# A nanobody against a DUF4325 domain

The binder covers a surface of strands, loops and helices on a DUF4325 domain-containing protein from Bacteroidota. Methionine, leucine and proline supply its nonpolar patches, with lysines and an arginine nearby.

Target sequence: MNTIQIKAHVGGTSTNDEGCTLKYLLFPYFRDNVPVMVSFKGTTPMSSSFFNSSFGELIDEFGYDTFKSVVLPRDITASHLNLIKMYIKMHQQNETA

Starting nanobody: EVQLVESGGGLVQAGGSLRLSCVASGITLPNNALAWYRQPPGNERDWVATIVRTYTDYADSVKGRFTVSRDNAKNTLYLQMNSLEPEDTATYYCWDIKNDIWGQGTLVTVSS

Backbone model:
Amino acid sequence: MNTIQIKAHVGGTSTNDEGCTLKYLLFPYFRDNVPVMVSFKGTTPMSSSFFNSSFGELIDEFGYDTFKSVVLPRDITASHLNLIKMYIKMHQQNETA
Amino acid sequence: EVQLVESGGGLVQAGGSLRLSCVASGITLPNNALAWYRQPPGNERDWVATIVRTYTDYADSVKGRFTVSRDNAKNTLYLQMNSLEPEDTATYYCWDIKNDIWGQGTLVTVSS
């Protein structure tokens, strides 16, 4: 199983451009529905801009079930996971509102 | 409804070993991604290990000392902890990643 280390590819987890980089790295795994370990080692809690440009866009294109099957988090605290879950909930509510 | 219950925690001396169990109740545990997390006193709950089918991966701090495994017939996830250190003292939780279900935790205390 492959591992993507976020910090190897972006300077931080705060901007749309950084999020877009992660989106491009993850896109083949989402397209092919293939699980990948995503390492958060060395990152700070992601901003909403980073989330929207990465996981948000992938969820929009492929759906939440695919996101849950493909993205396997490692090196991430429960509090950072909870922040991402909050972004997902807000993102989906804004989609319907 | 799937519930996860951790057990096997307790007091152990440094250098010792302990095996934690995480039992799914209600139905057959799905054959998807399962993880162990731990929360040291006064700290955040942080990742320890993941198992997906036969693939396993570990945090650097426990690699070589901890082994995660699964017995699907018993609906049980295990964490074998060897060469325990005081820094391993924590409440250990299991997590079913796909269903987003956490156990209530089991306390491990490692004394010097």

Every structure and binding outcome here comes from computation rather than measurement. Numbering runs sequentially along each chain, not by an antibody scheme.

At the start, the binder's framework lies along target residues Arg74 to Leu81, flanked by the CDR2 and CDR3 loops. Each mutant is made from, and compared with, the incumbent, the best design so far.

## CDR2 and the target's strands

The model output for binder Tyr55 to Trp is impaired binding. Tyrosine rests against target Met1 and Met37, whereas the larger indole keeps only Met1. Binder Glu44 also stops packing against target Thr77, and binder Tyr58 loses its backbone hydrogen bond to target Arg74.

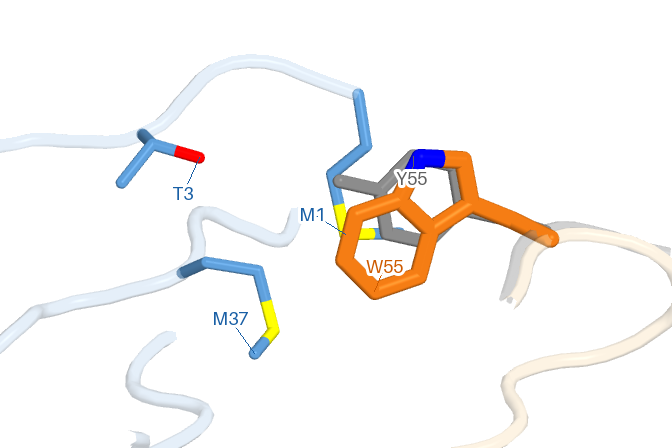
Tyr55 to Trp, with the old side chain gray, the new one orange, and target Met1, Thr3 and Met37 blue. Dashes in these pictures mark polar contacts in a single prediction; some don't hold up in repeat predictions, and the text doesn't count them.

The Thr50 to Phe mutant is predicted to be a far weaker binder than the incumbent. Threonine sits against target Met37, and with phenylalanine the binder has no reliable placement. There is probably too little room for a ring.

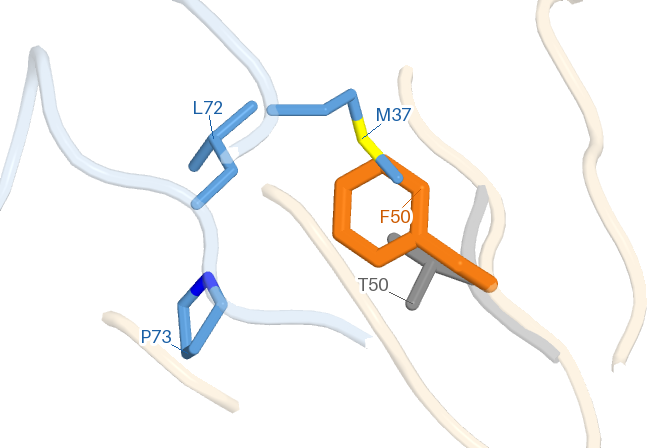
Thr50 to Phe beside target Met37, Leu72 and Pro73.

Asp57 to Glu, applied to this binder, yields looser predicted binding. The longer acid keeps the salt bridge to target Arg74 and adds packing against it and target Met37. However, binder Lys63 now lies near that arginine, and repulsion between the positive charges may outweigh the packing.

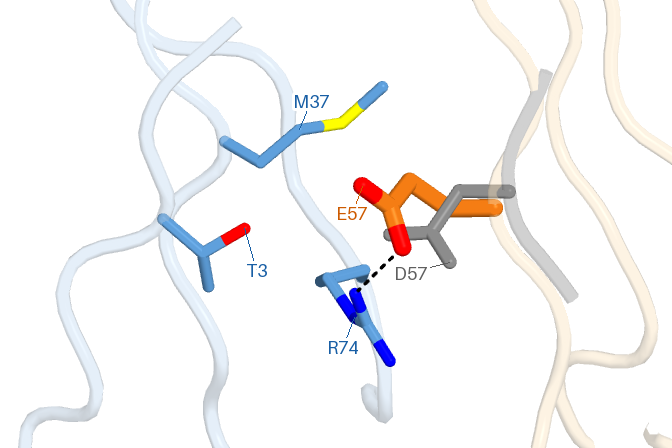
Asp57 to Glu with target Thr3, Met37 and Arg74.

With binder Thr50 to Val, affinity is estimated to be far below the incumbent's. Valine is about the size of the threonine that touches target Met37, yet no dependable complex emerges. Bulk alone therefore cannot explain this position. The hydroxyl may matter, although it shows no hydrogen bond to the target.

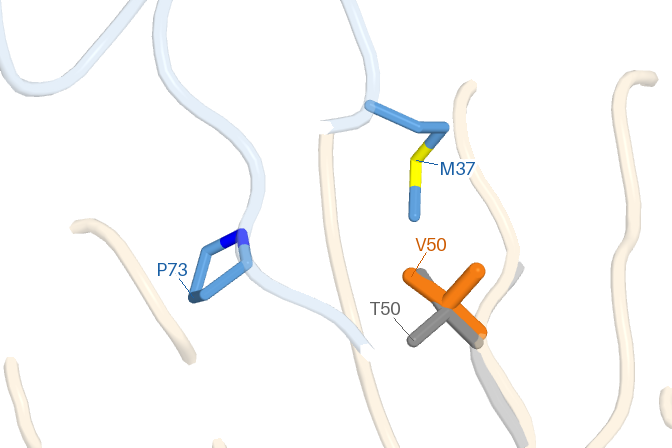
Thr50 to Val near target Met37 and Pro73.

## CDR3 and CDR2 on either side of the framework

For Trp95 to Ser in the binder's CDR3, the computed call on binding is strongly unfavorable. Tryptophan covers target Pro73 and Leu81, a nonpolar patch that small, polar serine presumably cannot span. The mutant has no convincing docked position.

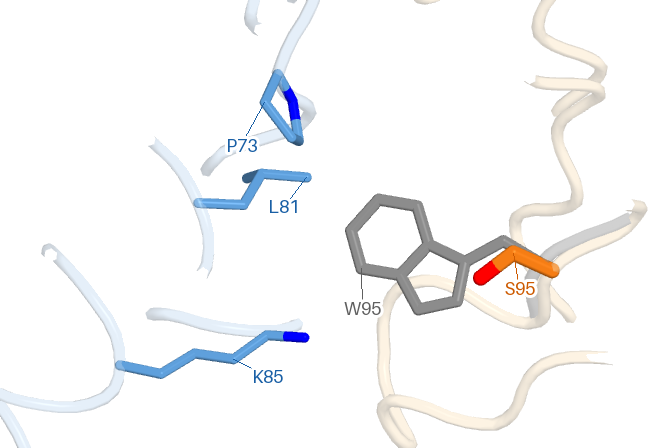
Trp95 to Ser, overlaid on the earlier pose, with target Pro73, Leu81 and Lys85.

Tyr58 to Arg in CDR2 is predicted to be about binding-neutral, and the incumbent stays. Both residues hydrogen-bond to target Arg74 through their backbone, which probably explains why the side chain matters little.

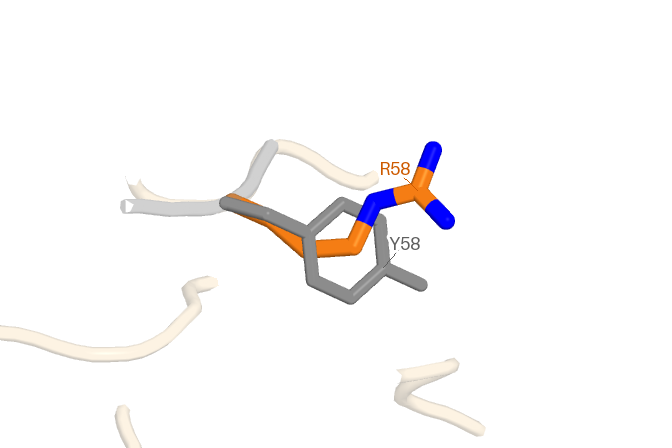
Tyr58 to Arg, with no target residue near enough to draw.

Modelling binder Tyr55 to Val gives impaired binding. Short valine makes no steady contact in place of the ring's packing against target Met1 and Met37. The binder shifts, and its Glu44 no longer packs against target Thr77, suggesting that the ring helps set the orientation.

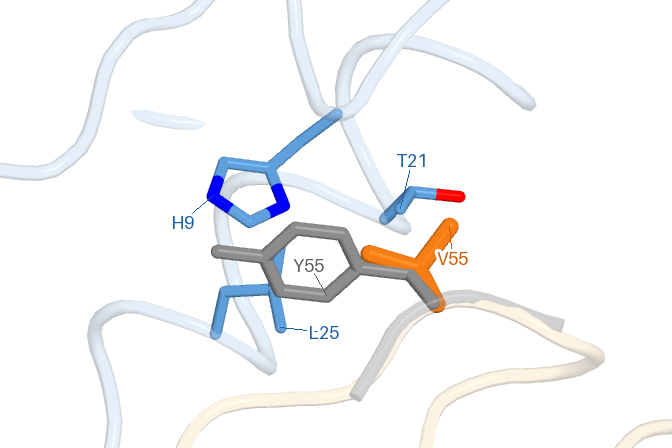
Tyr55 to Val, with the old binder overlaid on the new pose, near target His9, Thr21 and Leu25.

The CDR3 mutant Asp100 to Glu is expected to bind far more weakly than the incumbent. Aspartate forms a salt bridge with target Lys85, while glutamate leaves the docking uncertain. Since the charge is unchanged, the extra length is the likely problem.

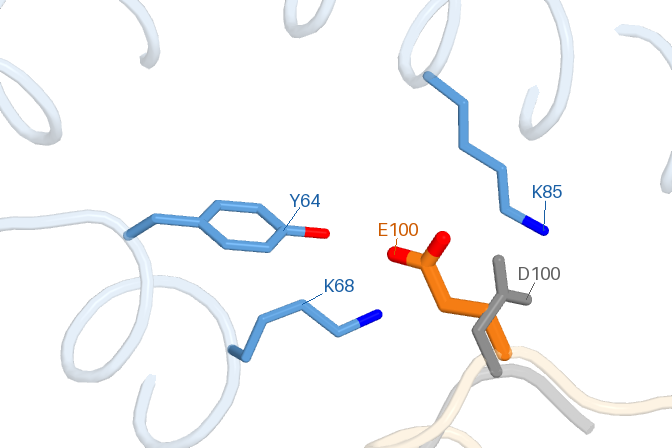
Asp100 to Glu, overlaid on the earlier pose, with target Tyr64, Lys68 and Lys85.

Changing binder Trp95 to Ile yields a much looser binder in the model. The indole that lies on target Pro73 and Leu81 is gone, and no trustworthy pose remains. Together with serine, this suggests that the patch needs a broad, flat ring as well as nonpolar character.

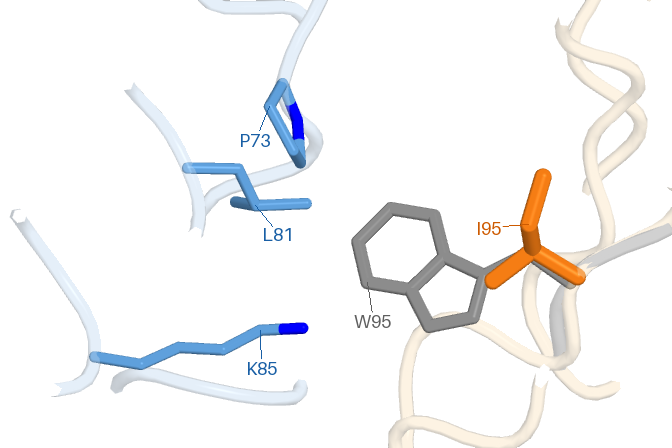
Trp95 to Ile facing target Pro73, Leu81 and Lys85.

## CDR1 and the middle of CDR2

The affinity of the CDR2 mutant Val52 to Leu is estimated to be higher than the incumbent's. Valine touches target Met1 and Leu72, and leucine exchanges these for target Pro35. Its longer reach may give a better nonpolar fit against the proline ring. This mutant becomes the incumbent.

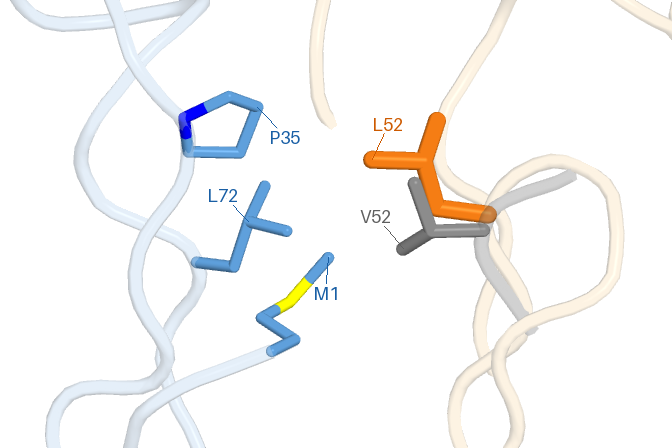
Val52 to Leu among target Met1, Pro35 and Leu72.

For Asn31 to Leu in the binder's CDR1, the predicted effect on binding is strongly unfavorable. Asparagine has no steady target contact, yet the mutant cannot be placed reliably. The contacts do not explain this result.

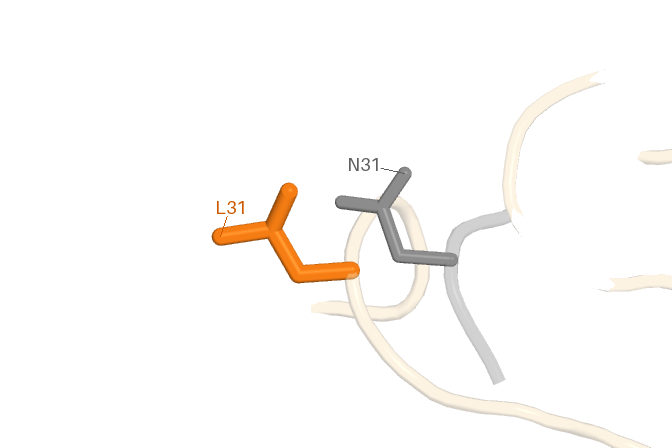
Asn31 to Leu, with no target residue within drawing range.

Binder Leu52 to Met is a large loss for predicted binding. Leucine rests on target Pro35, but methionine gives no well-defined complex. A flexible, unbranched chain may fit here less well than either leucine or valine.

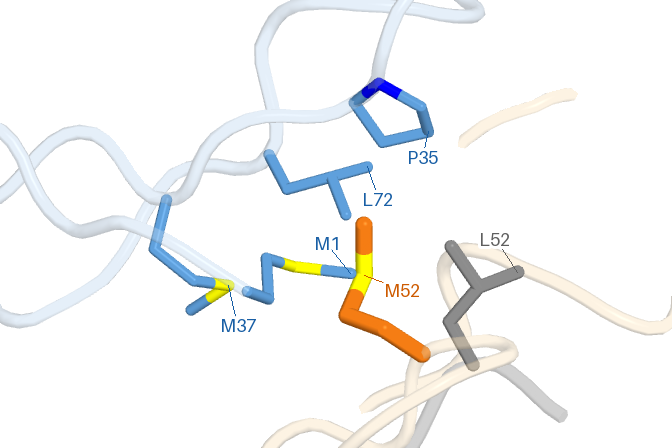
Leu52 to Met, overlaid on the earlier pose, with target Met1, Pro35, Met37 and Leu72.

## The salt bridges and the methionine patch

The model output for binder Asp100 to Glu, now alongside Leu52, is severely impaired binding. The incumbent's aspartate both packs against target Lys85 and pairs with its charge. Glutamate again leaves the pose unresolved, supporting the idea that this bridge needs the shorter acid.

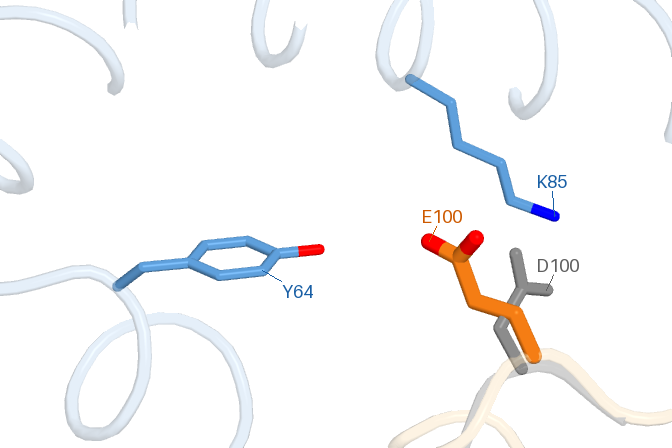
Asp100 to Glu, overlaid on the earlier pose, with target Tyr64 and Lys85.

The CDR2 mutant Asp57 to Ile is computed to be a far weaker binder than the incumbent. Isoleucine cannot form the salt bridge to target Arg74, and the binder's position becomes uncertain. Glutamate kept that bridge and cost less, so the charge appears important.

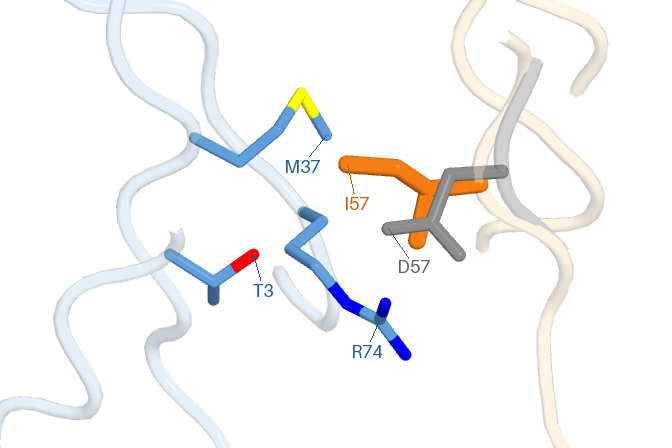
Asp57 to Ile, overlaid on the earlier pose, with target Thr3, Met37 and Arg74.

Tyr55 to Ser, applied to the incumbent, yields much looser predicted binding. Serine touches target Met1 but loses Met37, and new packing of binder Asp57 against target Arg74 does not compensate. Every replacement for this tyrosine gives up Met37, which suggests that its ring suits the methionine pair, as aromatic rings often do.

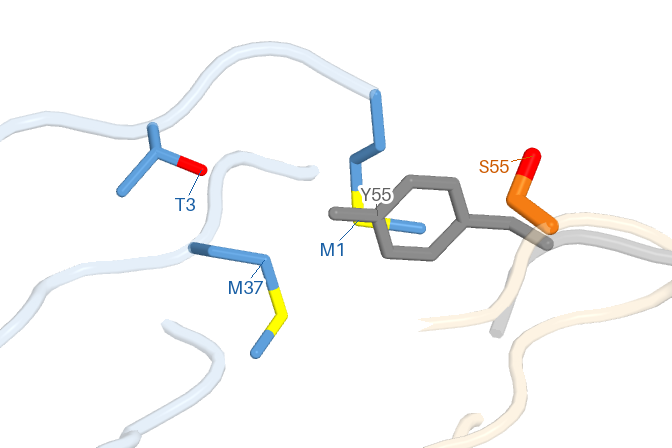
Tyr55 to Ser beside target Met1, Thr3 and Met37.

## CDR3 and the target from Lys68 to Pro73

With Ile97 to Asn in CDR3, affinity is estimated to be far higher than the incumbent's. Isoleucine leans on target Pro73, whereas asparagine hydrogen-bonds with target Lys68, using the backbone and side chain of both residues. An amide can both donate and accept, which probably suits this partner.

Elsewhere, binder Trp47 gains a backbone-to-backbone hydrogen bond with target Ile76, while binder Tyr37 trades its hydrogen bond to that residue for packing. Binder Asp57 also meets target Met37. This mutant becomes the incumbent.

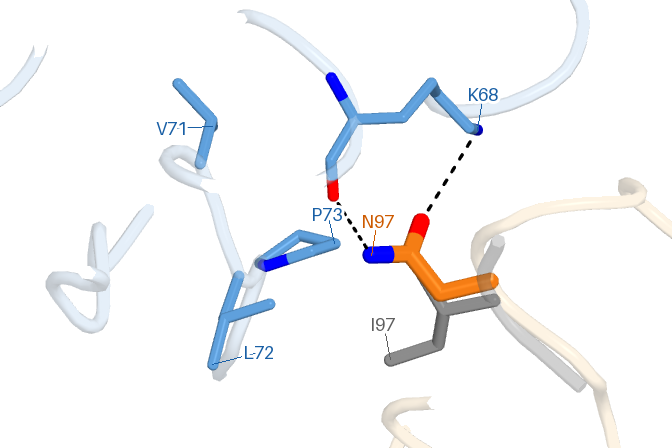
Ile97 to Asn with target Lys68, Val71, Leu72 and Pro73.

For binder Asn97 to Leu, the computed call on binding is strongly unfavorable. Leucine lies against target Leu72 and gives up the hydrogen bonds to target Lys68, although the backbone of binder Lys98 now bonds to that lysine. Binder Ala33 loses contact with target Leu72, and the changes around target Ile76 reverse. Both nonpolar residues tried here trail asparagine, pointing to its polar bonds as the advantage.

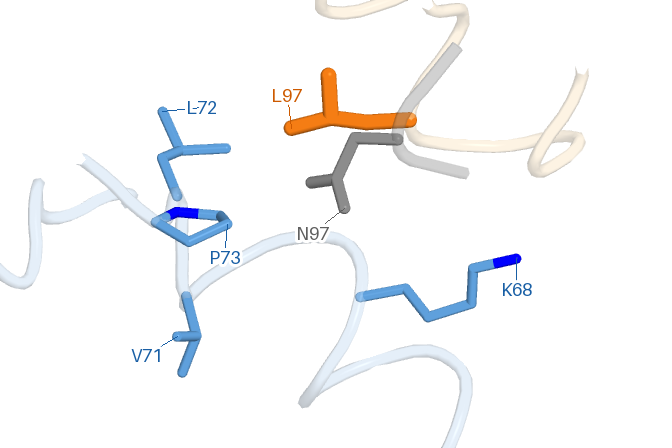
Asn97 to Leu with target Lys68, Val71, Leu72 and Pro73.

## The whole interface

The best design carries Val52 to Leu and Ile97 to Asn. Its predicted binding is far better than the starting nanobody's, and its interface is modelled with confidence.

Final sequence: EVQLVESGGGLVQAGGSLRLSCVASGITLPNNALAWYRQPPGNERDWVATILRTYTDYADSVKGRFTVSRDNAKNTLYLQMNSLEPEDTATYYCWDNKNDIWGQGTLVTVSS

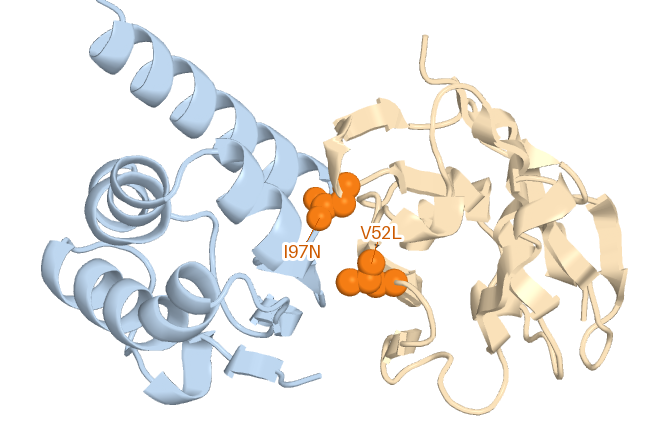
The final complex, with the target pale blue, the binder pale orange and the changed side chains as orange spheres.

In CDR3, the predictions favor a broad aromatic Trp95 over target Pro73 and Leu81, a hydrogen-bonding Asn97 at target Lys68, and a short acidic Asp100 at target Lys85. In CDR2, they favor Thr50 against target Met37, branched Leu52 on target Pro35, Tyr55 across the target's methionine pair, and Asp57 paired with target Arg74. Binder position 58 acts through its backbone and tolerates arginine.

The binder's framework adds Tyr37, Glu44, Arg45, Trp47 and Trp102 along target Arg74 to Leu81, and its Asp60 pairs with target Lys41, though no mutant tests these positions.

The predictions argue against lengthening Asp57 or Asp100, removing the charge at 57, or replacing Thr50, Tyr55 or Trp95, even with a similar residue. They also disfavor methionine at binder position 52 and leucine at 31 or 97.